A binder for this glutamine amidotransferase from Oceanospirillaceae faces a chemically mixed surface. The site spans strands, helices and loops, where nonpolar side chains that favor burial lie among acidic groups that are costly to strip of water.

Target sequence: MKIGILAAGITPDLLLASFPTYADMFLEQLAVIDQSFTFTTYDVRLGFFPESVTECDAWLITGSKSDAYADEAWILRLCEVIKDIDQLKRPLVGICFGHQIIARALGGRVEKFEGGWGVGVHQYQIDESLPMLANNQSIALCAFHQDQVVEKPERARVILRSDFCQNAGLIYDDHILTFQGHPEFSEEYEKELINLYDGQQLTAQQAKEARDTLGVNEIYSLQLMKGIASFLKKPE

Starting minibinder, 81 residues: GKEIEEAIEKVADKVRDFKARGINLTIKEVHKIAEDEVEKFEKNTGEKVVYISAFMFEEEGKDIPMVSLLFQGILFRVHIR

The two are predicted to dock like this:
């Protein structure tokens, strides 16, 4: 089964010596979970897109530092690719920026959130259970975002929410699944990303509070990644 | 092992050869070169490369292609300067 990864961003330059790209984080984890997967990555930031969305059996859109509401040419073209994937009913997963751009493409609204940054380990309540979420009332994921889906598309159903992030997990029909949180991040990566933003986009107090969430609750990253793998294999 | 390292080095050599001839490849074209070398490797060895990635990395105002291959759980990577 061939998975197309639409790489909307890359790990910050200062962290690339120690950590993989976001696309590689997904590749490394999904390949361990299911050895039948093969992958093709597209650096969409540079105008590298599939010639046709039939080139892969399923699709995943990564996170990015870019704003999903921006009108850059590659972002607008990515919206069109999302619509093509949706029209063909191909499995599609979106994480962070990918969650936001899918919502935008399908009629929702993304904004820089007035309530500020979501960083560190966040708890999300399960509004609609899926097999991957069974036997849980809430799950914990790493979060690192300033933007949010502030208005979900009408056809989307909320599966995860928090007081801070009302649209933290969305499902569209049965073939599109998105999360604001990062199952591909380790807590070690989250810590280094917080440290990089400390005194920059984050105040010292925000960074301290975010670091204080690390190592407190067991994150659901592996279980969610297994659920994502199963979702990508879903037959029509 | 040794043959996968040769494959990624051939990708780097081909990209550098185009650059030396004044031809600037797009990242899509770099990715295609990598796909072709992986195809040859798979045909010659019967082994499978799980993935190919190609990204641009900026270094001192220059765009540097970075190619990665995931093979047998090991990430092989080259910065093509």

All structures and outcomes here are computational predictions, and none has been checked by experiment. Each candidate is made from the incumbent, the best design so far, and compared with it. Residues belong to the binder unless marked as the target's.

## Candidate 1: position 55

The swap F55->Q removes a strand 1 ring that lies against target A7, I10, T21, A23, T41 and D43. Predicted affinity rises sharply, and this candidate becomes the incumbent. Glutamine still touches target I10 and hydrogen-bonds to the target's D43 and G9 backbone, probably satisfying polar groups that the ring only covered. Nearby, I52 gains a backbone hydrogen bond with target T41.

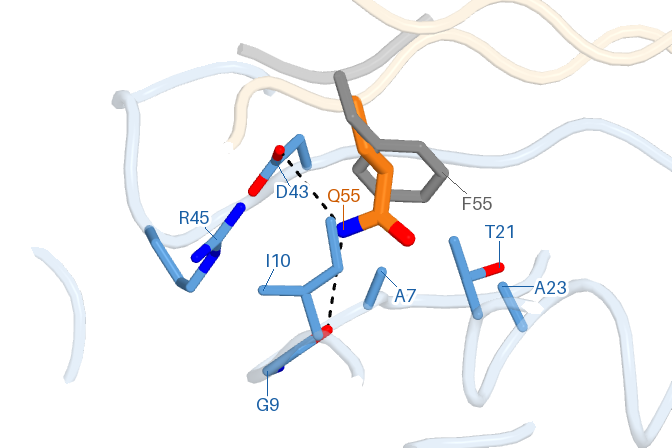
F55->Q, with the old side chain gray, the new one orange, and target residues including G9, I10 and D43 blue. Here and below, any dashes link polar atoms that lie close in one sampled model; the discussion ignores those that don't recur across predictions.

## Candidate 2: position 54

A54->R enlarges a strand 1 residue that only grazes target D43. The candidate comes out far behind in the prediction. No reliable binding arrangement emerges, so crowding by the long, charged side chain is only a guess.

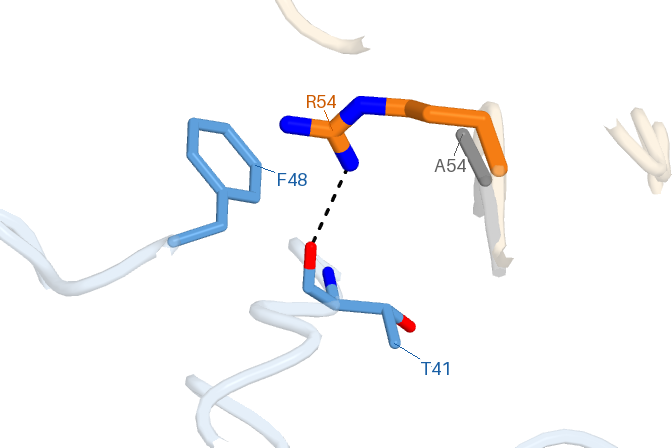
A54->R beside target T41 and F48.

## Candidate 3: positions 57 and 66

F57->Y on strand 1 accompanies M66->L on strand 2. The old residues touch target L16 and T21, respectively. The pair comes out far ahead in the prediction, and both swaps are kept. Y57 reaches target I10, D13 and L16, while L66 also meets target L16. Better coverage of this patch may explain the gain, though neither swap can be credited alone.

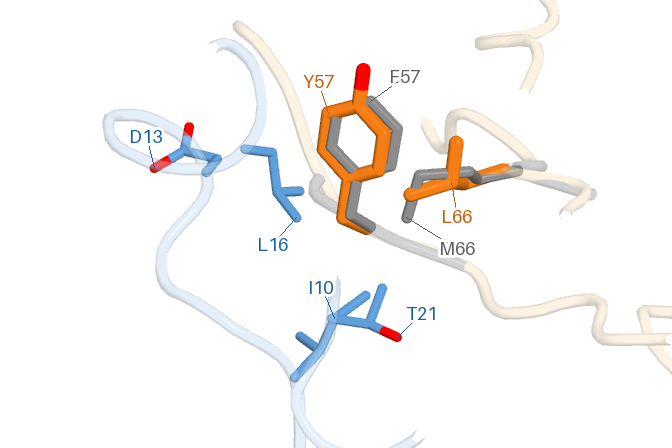
F57->Y and M66->L with target I10, D13, L16 and T21.

## Candidate 4: position 66

L66->F puts a ring where leucine contacts target L16. Predicted affinity falls steeply, so leucine stays. Like the earlier methionine, phenylalanine meets target T21 instead, suggesting that the compact, branched leucine is better shaped for target L16.

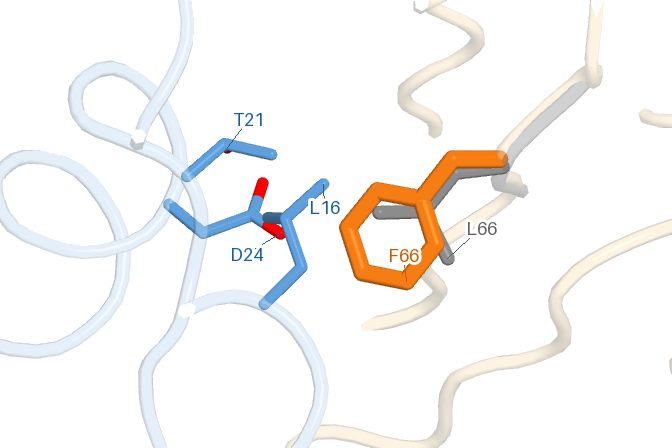
L66->F near target L16, T21 and D24.

## Candidate 5: position 57

Y57->I replaces the tyrosine spanning target I10, D13 and L16. In the prediction, this candidate finishes behind the incumbent. Isoleucine keeps the nonpolar partners but misses target D13, and hydrogen bonds from Q55 and R77 to the target backbone disappear. Tyrosine's reach and polar tip probably suit this mixed patch better.

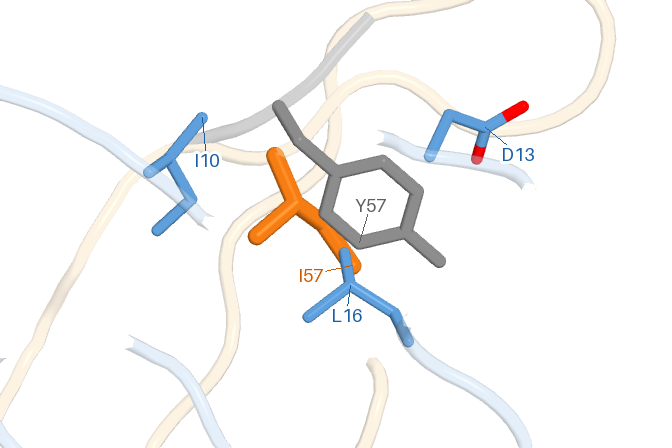
Y57->I with target I10, D13 and L16.

## Candidate 6: positions 51 and 55

Y51->W and Q55->V both alter strand 1. Y51 hydrogen-bonds to target D24 and T41 and rests against target L27 and F39, while Q55 bonds to target G9 and D43. Predicted affinity falls, and neither swap is kept. W51 contacts target A23, D24, L27 and F39, and V55 touches target I10 and D43. Both positions lose their hydrogen bonds, a plausible cost that cannot be divided between them.

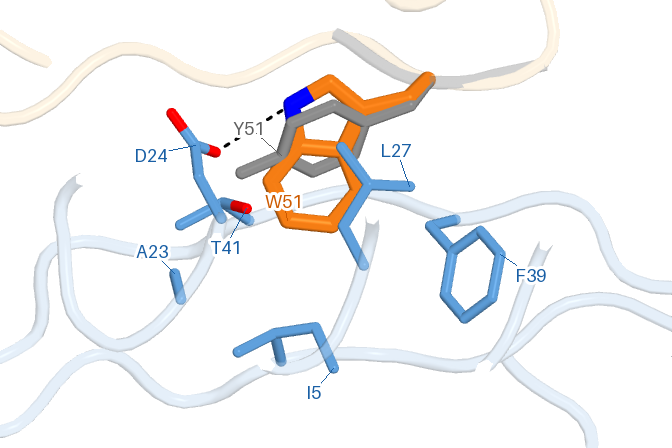
Y51->W among target A23, D24, L27, F39 and T41.

## Candidate 7: position 53

S53->H replaces a strand 1 serine in light contact with target D24 and T41. The result is a large fall in predicted affinity. Histidine touches target T41 and hydrogen-bonds to target D43, but helix 2 loses contacts: I27 with target L46, and K28 with target F48 and E51. The added bulk may shift the binder's seating.

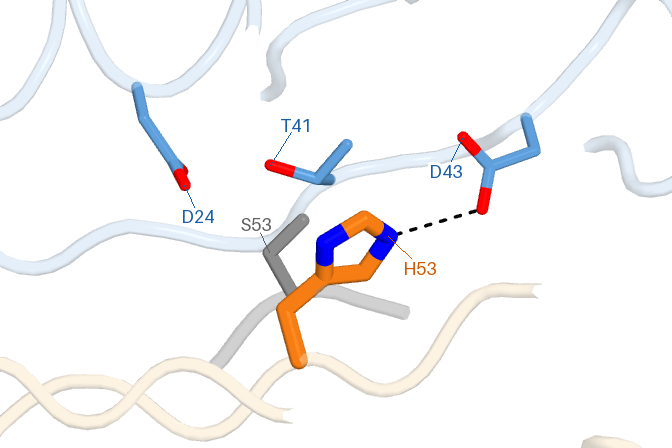
S53->H beside target D24, T41 and D43.

## Candidate 8: position 51

Y51->G removes the side chain that engages target D24, L27, F39 and T41. The candidate comes out ahead in the prediction and takes over as incumbent. Glycine itself makes little contact, but I52 gains a backbone hydrogen bond with target F39, and S53 now bonds to target D24 and T41. Losing the ring seems to let the binder and target strands pair more closely.

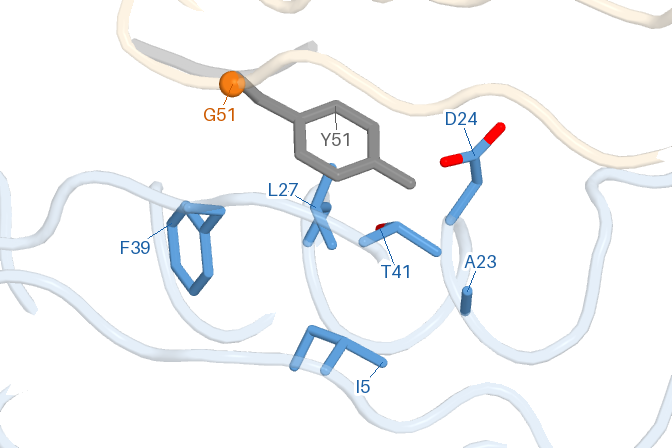
Y51->G with target D24, L27, F39 and T41.

## Candidate 9: positions 12 and 50

A12->V changes a helix 1 residue with no lasting target contact, and V50->Q changes a strand 1 residue whose backbone pairs with target F39. Predicted affinity holds about level, and the incumbent stays. V12 remains off the interface. Q50 keeps the pairing and adds a hydrogen bond to the target's Q35 backbone, without evident benefit.

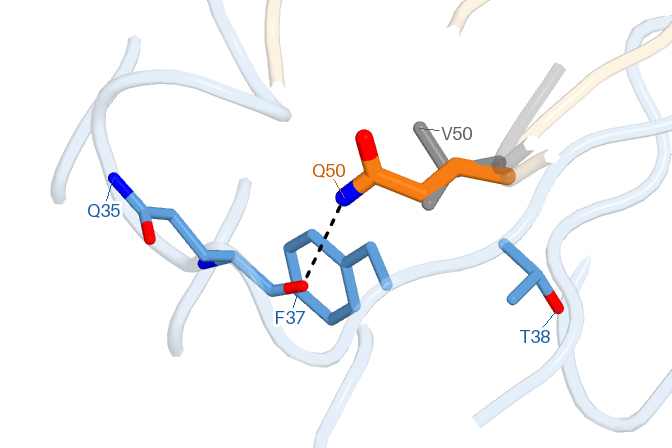
V50->Q near target Q35, F37 and T38.

## Candidate 10: positions 53 and 75

S53->K replaces the serine bonded to target D24 and T41, while L75->H replaces a strand 3 leucine lying against target D24 and E28. The prediction puts this candidate far behind, with no dependable placement on the target. Lysine may overfill position 53, as histidine seems to, but a contribution from H75 cannot be excluded.

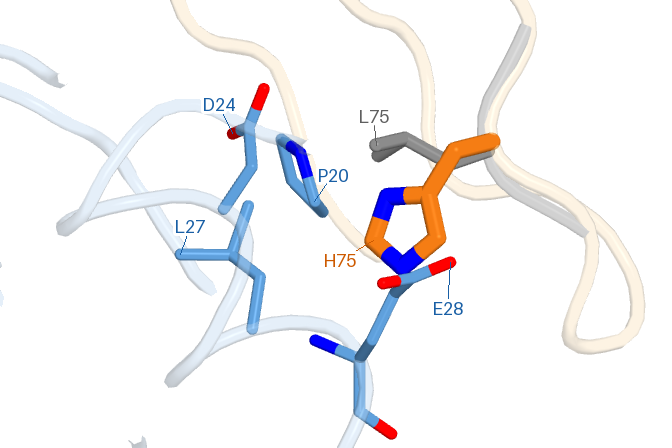
L75->H, laid onto the incumbent's pose, with target P20, D24, L27 and E28.

## Candidate 11: positions 28 and 48

K28->L on helix 2 comes with K48->N in a loop. K28 touches target F48 and forms a salt bridge with target E51, while K48 brushes target T38. Predicted affinity scarcely moves, and neither swap is adopted. L28 retains contact with target F48, and N48 has no steady partner. The lost salt bridge apparently matters little.

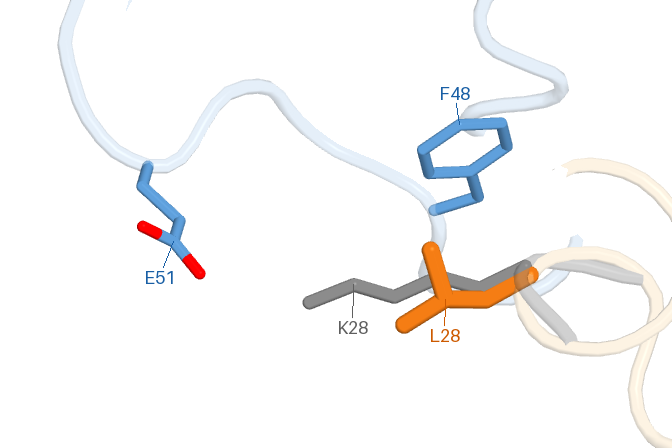
K28->L with target F48 and E51.

## Candidate 12: position 75

L75->I moves the branch point of the side chain facing target D24 and E28. The candidate roughly ties in the prediction, so leucine remains. Isoleucine meets the same residues, which probably explains the tie.

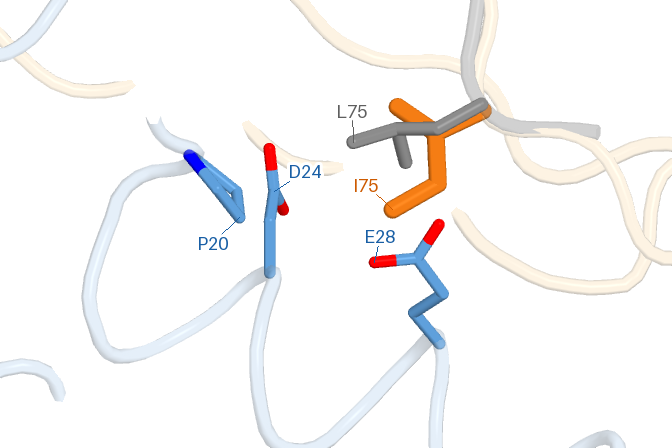
L75->I beside target P20, D24 and E28.

## Candidate 13: position 75 again

L75->G takes that side chain away from target D24 and E28 altogether. Predicted affinity is essentially unchanged, and the incumbent stands. Glycine hardly reaches target E28, while R77 trades hydrogen bonds to the target's L16 and F19 backbone for a salt bridge with target E28. Either leucine contributes little or this rearrangement compensates.

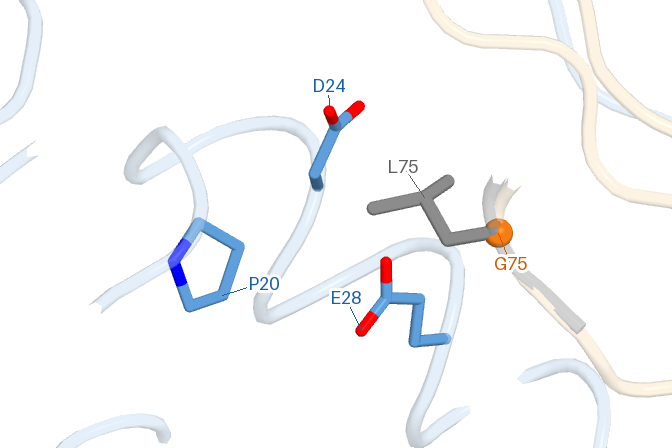
L75->G beside target P20, D24 and E28.

## Candidate 14: positions 28 and 58

K28->R alters the partner of target F48 and E51, and E58->R reverses a strand 1 charge that skims target D13. The prediction shows no real difference, and both swaps are set aside. R28 stays against target F48 and exchanges the salt bridge for a hydrogen bond to the target's F49 backbone. R58 seems too peripheral to profit from target D13.

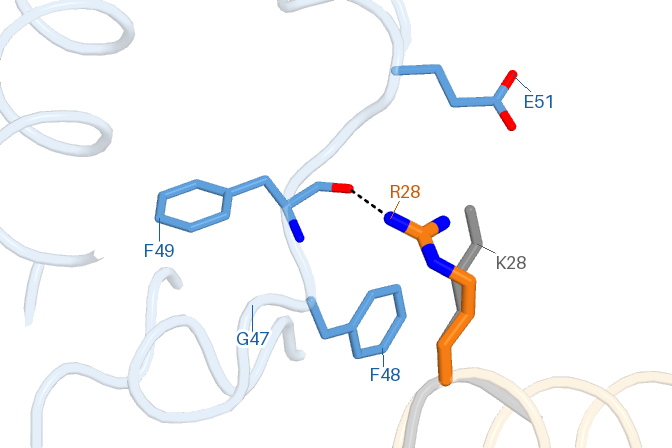
K28->R with target F48, F49 and E51.

## Candidate 15: position 52

I52->R changes a strand 1 residue whose backbone hydrogen-bonds to target F39 and T41. With predicted affinity about the same, isoleucine stays. Arginine preserves both bonds, although S53 loses its bond to target D24. The position probably works mainly through its backbone.

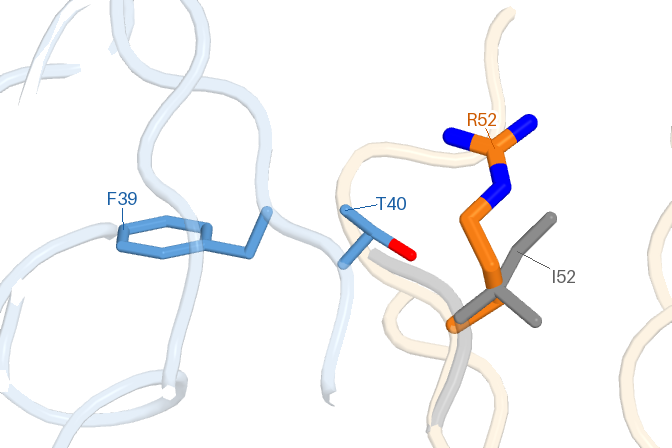
I52->R near target F39 and T40.

## Candidate 16: position 79

H79->S shortens a strand 3 residue at the fringe of target L16. The candidate runs about even in the prediction and is not retained. Serine has no persistent target contact, suggesting that histidine's was dispensable.

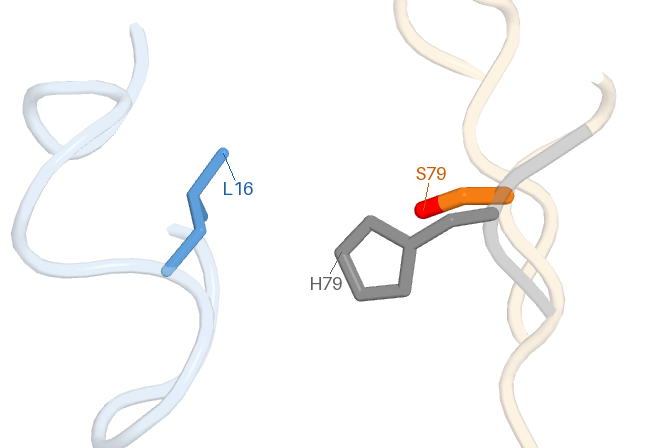
H79->S with target L16.

## Candidate 17: position 50

V50->G strips the side chain from a residue paired with the target's F39 backbone. Little changes in predicted affinity, and valine remains. Glycine makes the same backbone hydrogen bond, as glutamine does, which likely accounts for the tolerance here.

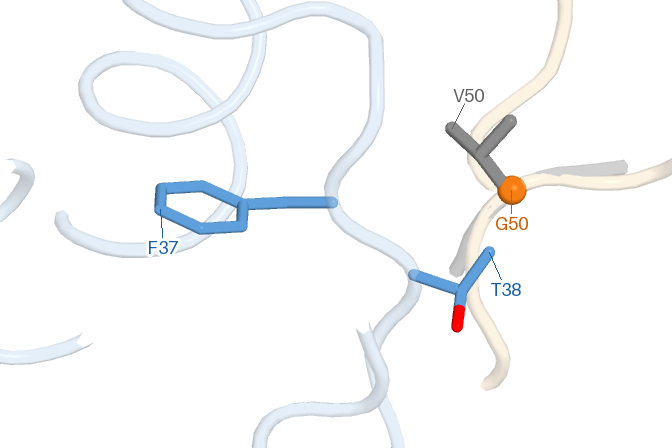
V50->G near target F37 and T38.

## The resulting design

The best design overall is candidate 8, which carries Y51->G, F55->Q, F57->Y and M66->L. It comes out far ahead of the start in the prediction, with a confidently modelled interface.

Final sequence: GKEIEEAIEKVADKVRDFKARGINLTIKEVHKIAEDEVEKFEKNTGEKVVGISAQMYEEEGKDIPLVSLLFQGILFRVHIR

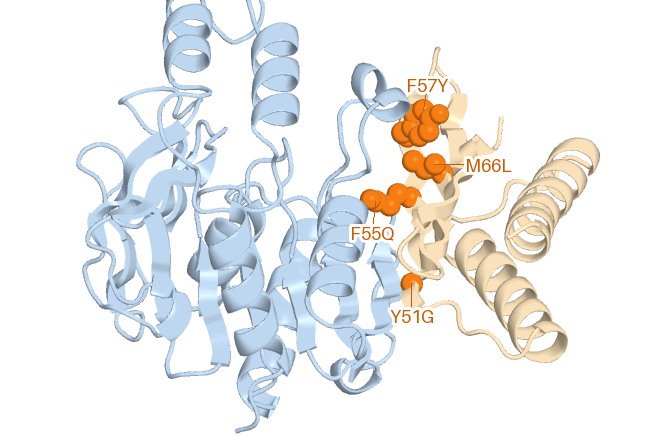
The whole complex, with the target pale blue, the binder pale orange, and side chains that differ from the start as orange spheres.

## What this target wants

The predictions favor a binder strand that pairs with target F39 and T41 through the backbone at positions 50 and 52. Small residues suit the positions alongside: glycine at 51, alanine at 54, and serine at 53 to hydrogen-bond with target D24 and T41. Glutamine is favored at 55, where it meets the target's D43 and G9 backbone. Tyrosine at 57 and leucine at 66 cover target L16, while helix 2 residues I27, K28 and H31 gather around target F48.

The predictions disfavor bulky or long charged side chains at 53 and 54, phenylalanine at 55 or 66, and isoleucine at 57. They are largely indifferent to the swaps tried at 28, 48, 50, 52, 58 and 79, and to isoleucine or glycine at 75. A large ring at 51 appears best avoided despite its own contacts, probably because it obstructs the hydrogen bonds of its neighbors.